# Side-chain swaps in a minibinder designed against a SigE family sigma factor

The target was a SigE family RNA polymerase sigma factor from Nocardioidaceae.

Target sequence: MEFSEYVAARRTQLVRSAVLLGCPTADAEDLVQSTLTKALRSWSRVSRARQPDAYVYRILTNTLRDTRSRRWTDEVPTEVLPPTAAADDADVTTGLAVRRALAAMSREHREVLVLRFYADLSEAETAAALGIPAGTAKSRTARALAALAADDDIRSTRC

Starting binder sequence: MEEEEEEEEELEKRAFKNLKTLEKYSKEVKKLVRERGDYDEEDLEIELLALIELMKGMLRGKPISPEEALERGERIYERMKRRQRRRR

Computed backbone of the complex, before any changes:
Amino acid sequence: MEFSEYVAARRTQLVRSAVLLGCPTADAEDLVQSTLTKALRSWSRVSRARQPDAYVYRILTNTLRDTRSRRWTDEVPTEVLPPTAAADDADVTTGLAVRRALAAMSREHREVLVLRFYADLSEAETAAALGIPAGTAKSRTARALAALAADDDIRSTRC
Amino acid sequence: MEEEEEEEEELEKRAFKNLKTLEKYSKEVKKLVRERGDYDEEDLEIELLALIELMKGMLRGKPISPEEALERGERIYERMKRRQRRRR
């Protein structure tokens, strides 16, 4: 698959994955552009890999960690804070509850949920993307799902 | 306290047992969303809501189909929109 074809097929998913992994929405396009630039430099190797998505998502998660280390945990500007209306409405907060629950999870749990179920990486691809054994990816995913299902915000969501 | 640990352990066992099914159904939900036409922010929100409904149903012992998950996601989304329109 040519790089341009890969980008056309994956760019939107990569941007959304970045947001779900904790990247501020305003930064997600730039993060993904940086990820794709790094993937391009190795594209002949990446395109021949059995799991090219795992390689690209490995770059994404590493790039996200570098940005978080530099900025998001220590120096959150006031205008980047959650909207003041975020808790106004239970129905509006259903989507916010999911993002809030993901944000409250450990990084390890958030990563496996987003990669396995939003990005559609297999267990093996997720393990490769995160640099962990496949058995660890499986057990961590099960624990992350259990934690998500037990979350008070998710449990209190009403139909 | 032992009851809470047993409930969490039960959820974990159910999650472990159903990982492949969740993976398959999650892809089906996304396929259904993309078949509806242009994929925009509304579709993204509906997709996330549907994926959560799918996961909740499976882990809580009331599994639903991808089609039902999408329908529930749409319904929840429409409720969100109606409340945003504000009534006096």

All structures and outcomes described here were predicted by computation, and none was checked by experiment.

## The binder's loop and first helix

The first mutant changed Tyr39 to Arg and scored level with the starting design, which remained the current lead. In the binder's loop, the tyrosine had rested against target Arg16, whereas the arginine made a backbone hydrogen bond with that residue. Binder Met80 also gained contact with target Thr94, without net benefit.

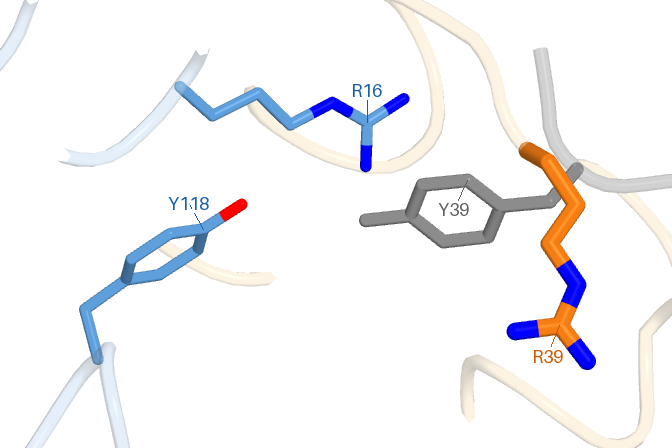
Tyr39 to Arg beside target Arg16 and Tyr118, with the old side chain in gray, the new one in orange and target residues in blue. Dashes in these pictures mark polar contacts in a single prediction; the text counts only contacts that most of the models share.

Swapping Leu19 to Tyr, in the first helix, was predicted to be harmless, and the current lead stood. The tyrosine kept the leucine's contacts with target Lys138 and Thr141, reached Glu123 and hydrogen-bonded to Arg116. This wider reach brought no advantage.

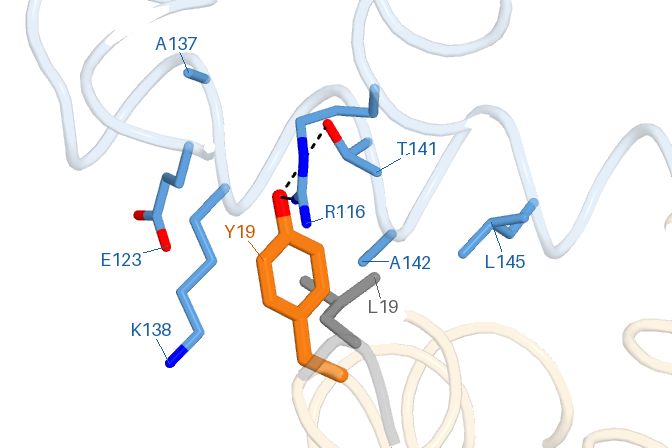
Leu19 to Tyr among target Arg116, Glu123, Lys138 and Thr141.

The mutant carrying Ala15 to Tyr scored below the current lead and was discarded. The alanine had sat against Ala142 and Leu145 on a target helix, and the mutant could not be placed reliably on the target. The helices probably approached too closely here to admit an aromatic ring.

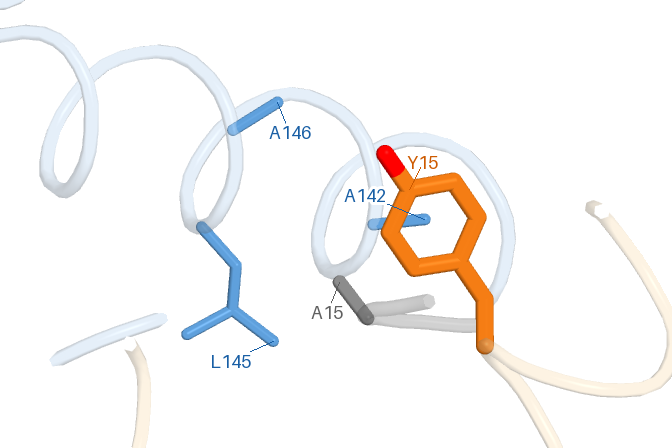
Ala15 to Tyr near target Ala142, Leu145 and Ala146.

A mutant combining Glu12 to Met, Leu22 to Asp and Lys27 to Met scored far below the current lead and was dropped. Along the first helix, Glu12 had touched target Ala142 and formed a salt bridge with Arg143, Leu22 had met target Phe117, and Lys27 had lain against target Asp120. No dependable arrangement emerged for the mutant. Losing the salt bridge or burying a carboxylate beside Phe117 could have been costly, but the swaps' effects could not be separated.

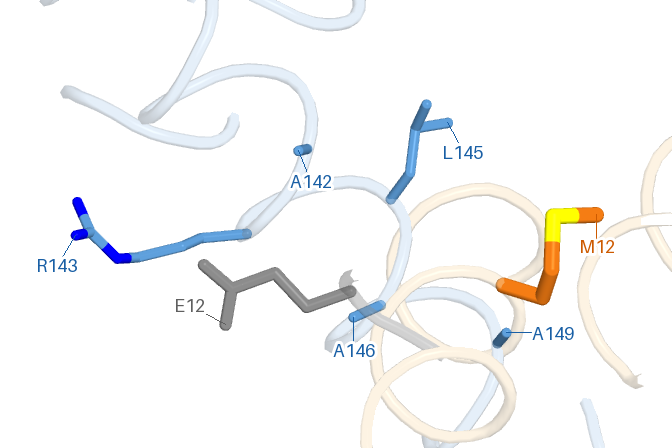
Glu12 to Met near target Ala142 and Arg143, with the mutant superimposed on the earlier design's pose.

Changing Phe16 to Tyr was predicted to be helpful, and this mutant became the current lead. The ring, on the first helix, still lay against target Lys138 and Ala142 and now also reached Ser139. A hydroxyl plausibly suited this partly polar surface while preserving the aromatic packing.

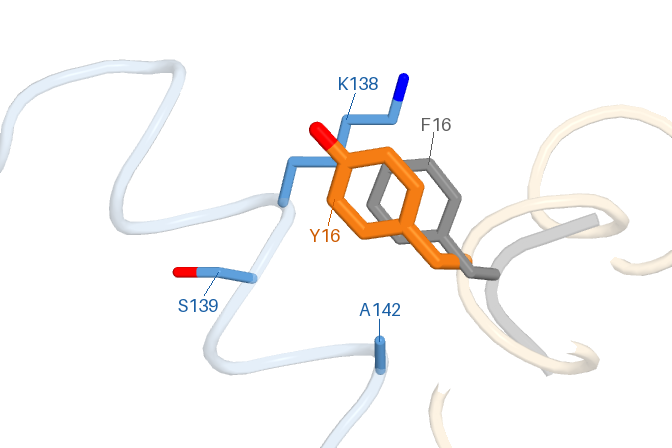
Phe16 to Tyr beside target Lys138, Ser139 and Ala142.

## The margins of the interface

With Arg87 changed to His, the design scored about the same as the current lead, and the swap was not kept. Near the end of the binder's third helix, the arginine had made no lasting contact, and the histidine only grazed target Asp89 and Ala90.

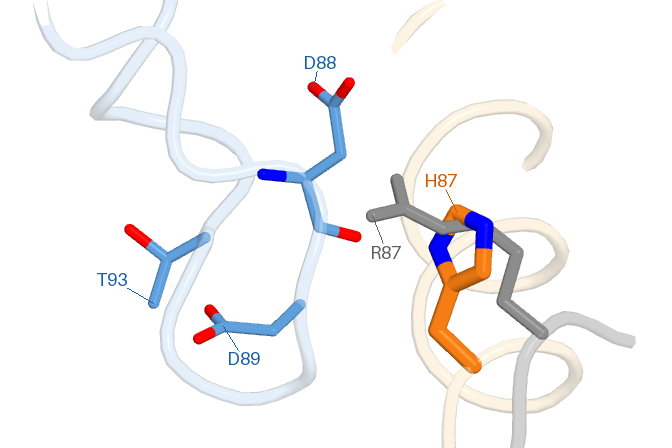
Arg87 to His with target Asp88, Asp89 and Thr93.

The swap of Arg83 to Lys was predicted to be harmless and was likewise left behind. It conserved the positive charge on the third helix, and neither side chain engaged the target consistently in this comparison.

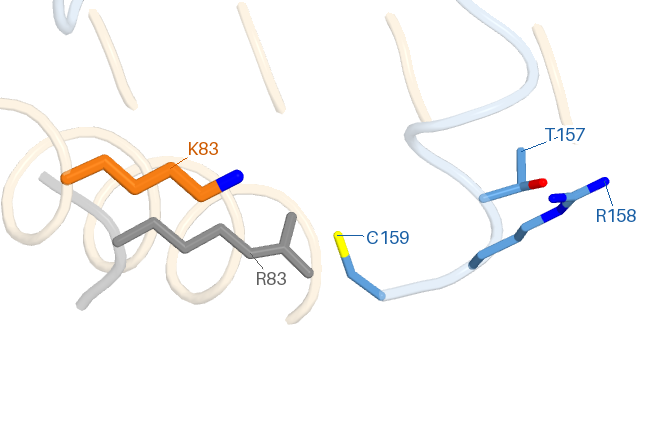
Arg83 to Lys near target Thr157, Arg158 and Cys159.

On the second helix, Lys56 to Tyr scored on a par with the current lead, which was retained. The lysine had contacted target Ile154 and Arg155 and hydrogen-bonded to the Ile154 backbone. The tyrosine instead lay against target Ala149, Arg155 and Arg158, while binder Glu53 gained a salt bridge to Arg158. Gains and losses may have cancelled.

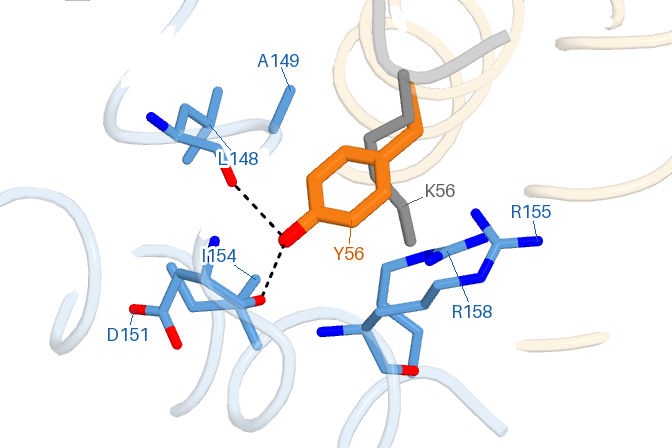
Lys56 to Tyr among target Ala149, Ile154, Arg155 and Arg158.

Changing Glu8 to Gly made no appreciable predicted difference, so the glutamate stayed. Early in the first helix, it had only brushed target Ala146, and the glycine made no persistent contact. There was apparently little to lose.

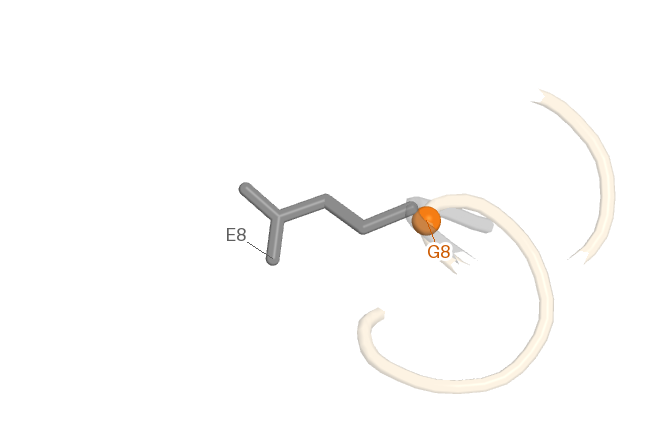
Glu8 to Gly, with no target residue near enough to be drawn.

## Around target Phe117 and Tyr118

The Leu44 to Phe mutant scored above the current lead and replaced it. From the second helix, the leucine had contacted target Arg16 and Tyr118; the phenylalanine kept both and added Leu20. The larger ring probably filled this patch more completely. Nearby, binder Tyr39 gained a hydrogen bond to target Tyr118 and contact with Thr12, and binder Ser26 met target Phe117, although binder Lys30 lost its packing against target Asp120.

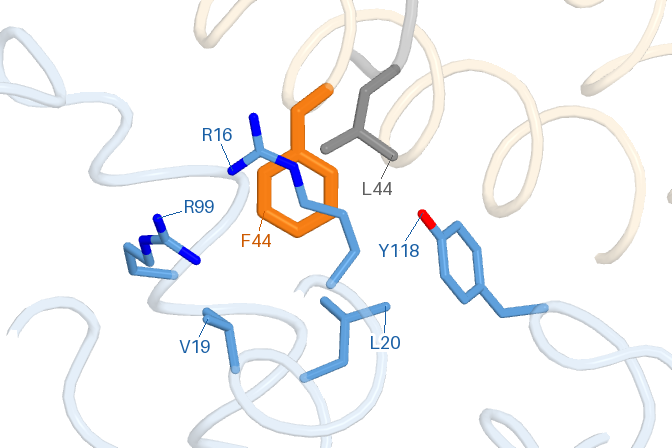
Leu44 to Phe among target Arg16, Leu20 and Tyr118.

Swapping Leu22 to Ile was predicted to be harmless but was not carried forward. The isoleucine retained contact with target Phe117 and lost Leu145. Binder Leu19 and Leu49 picked up target Thr141 and Thr94, respectively, while binder Ser26, Lys30 and Tyr39 lost some packing. This first-helix position seemed to tolerate either hydrophobic shape.

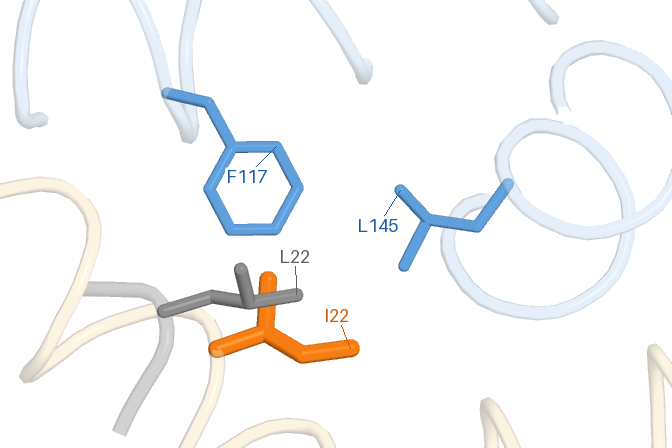
Leu22 to Ile beside target Phe117 and Leu145.

## The target's C-terminal helices and their surroundings

Changing Glu8 to Phe gave a mutant that scored above the current lead and took its place. Where the glutamate had no stable partner, the ring lay across target Arg143, Ala146 and Ala147, and binder Gln84 also gained contact with target Thr93. Because glycine here had been neutral, the benefit probably came from added nonpolar packing rather than removal of the charge.

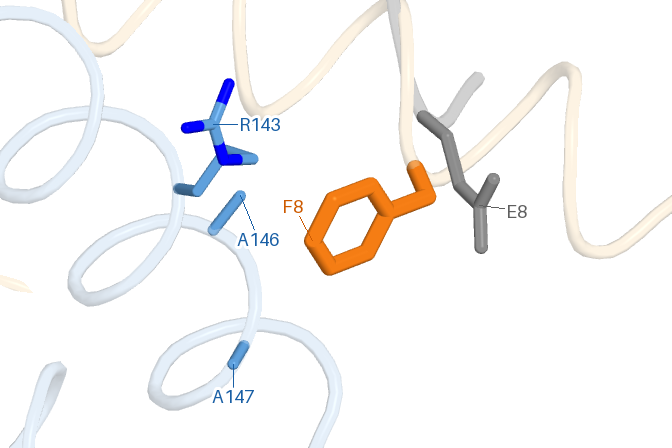
Glu8 to Phe beside target Arg143, Ala146 and Ala147.

Together, Phe8 to Trp, Ser26 to Tyr and Glu45 to Gln were predicted to be very harmful, and none was kept. The tryptophan retained target Ala146 and Ala147 but traded Arg143 for Ala150, while the tyrosine, like the serine, touched target Phe117. On the second helix, Glu45 had contacted target Gly95 and formed a salt bridge with Arg99; the glutamine instead met Thr94 and Val98 and hydrogen-bonded to the Gly95 backbone.

The binder also shifted: its Leu51 reached target Phe117, its Leu11 left target Ala149 and Ala150, and its Glu12 left target Ala142. Extra bulk or the lost charge may have unseated it, though no single swap could be blamed.

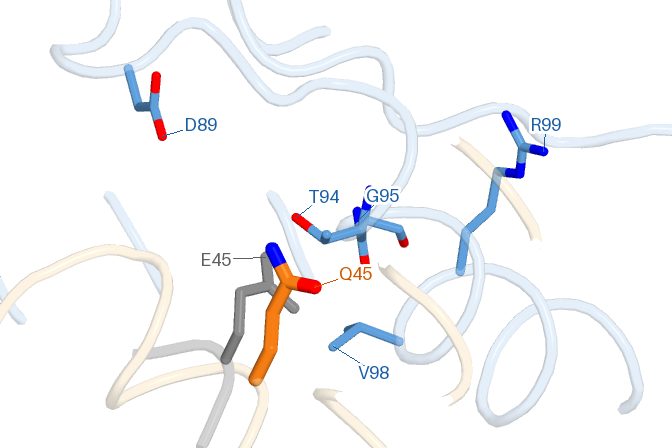
Glu45 to Gln among target Thr94, Gly95, Val98 and Arg99.

The Arg86 to Leu mutant scored alongside the current lead and did not replace it. Neither residue at this third-helix position held a contact with the target. Binder Phe8 lost target Arg143, and binder Glu41 lost a salt bridge to target Arg99, at no evident cost.

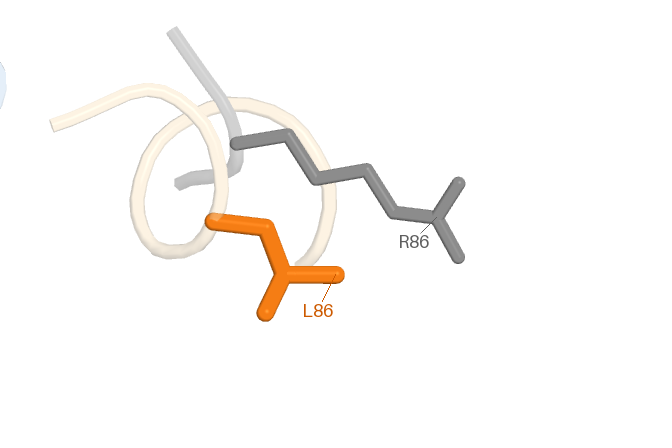
Arg86 to Leu, with no target residue within drawing range.

A mutant combining Leu19 to Met, Leu49 to Trp and Lys56 to Ile scored above the current lead and was adopted. On the first helix, position 19 exchanged target Lys138 for Thr141, Ala142 and Leu145. On the second, position 49 kept target Val98 and added Ala97 and Thr157, while position 56 moved from target Leu148 to Arg158. Binder Glu53 gained a salt bridge to that arginine, but binder Arg60 approached the like-charged target Arg155, and binder Tyr16 and Glu45 lost target Ser139 and Arg99, respectively. Broader hydrophobic coverage may have outweighed these costs, although no swap was isolated.

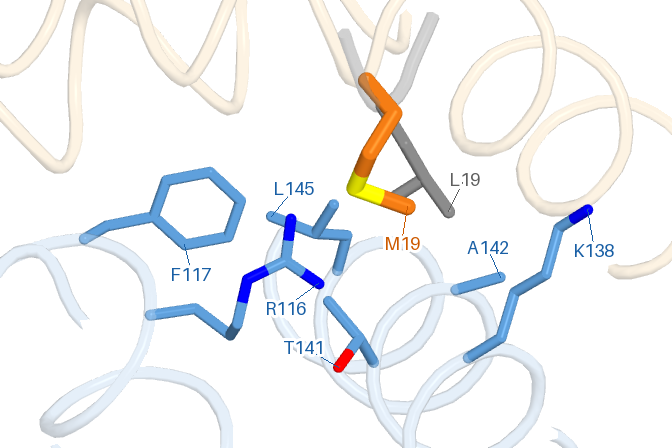
Leu19 to Met among target Lys138, Thr141, Ala142 and Leu145.

## The interface as a whole

The best design carried Glu8 to Phe, Phe16 to Tyr, Leu19 to Met, Leu44 to Phe, Leu49 to Trp and Lys56 to Ile. It scored far above the starting design, and its interface was modelled with confidence.

Final binder sequence: MEEEEEEFEELEKRAYKNMKTLEKYSKEVKKLVRERGDYDEEDFEIELWALIELMIGMLRGKPISPEEALERGERIYERMKRRQRRRR

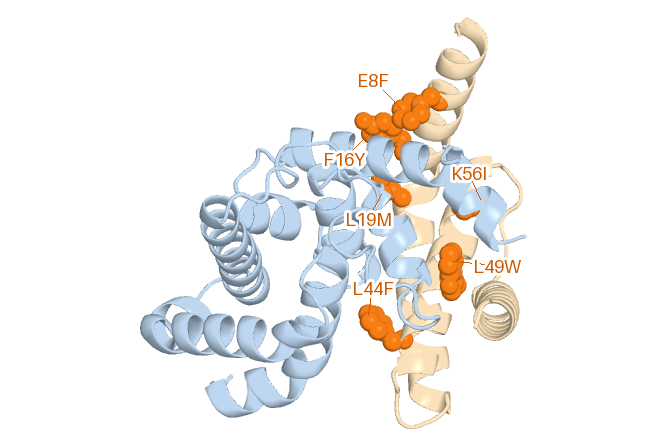
The final complex, with the target in pale blue, the binder in pale orange and side chains that differ from the start as orange spheres.

The predictions favored a broad hydrophobic face on the binder's first and second helices. The clearest evidence supported aromatic side chains: Phe8 over target Ala146 and Ala147, Tyr16 against target Lys138 and Ala142, and Phe44 among target Arg16, Leu20 and Tyr118. Binder Met19, Trp49 and Ile56 were supported only as a group. Position 15 appeared to need a small residue, and position 22 accepted leucine or isoleucine against target Phe117. Binder Leu11, Leu48, Ile52, Met55 and Leu59 completed this face but were never varied.

Around it, the final model paired binder Glu12, Glu23, Glu41 and Glu53 with target Arg143, Arg116, Arg16 and Arg158, respectively, and binder Lys30 with target Asp120, suggesting a preference for a mostly acidic rim. The predictions disfavored a bulky ring at position 15, as well as combinations that removed a salt bridge while placing charge or bulk beside target Phe117. Swaps near the binder's C-terminus offered nothing, and extra contacts alone did not ensure a better design.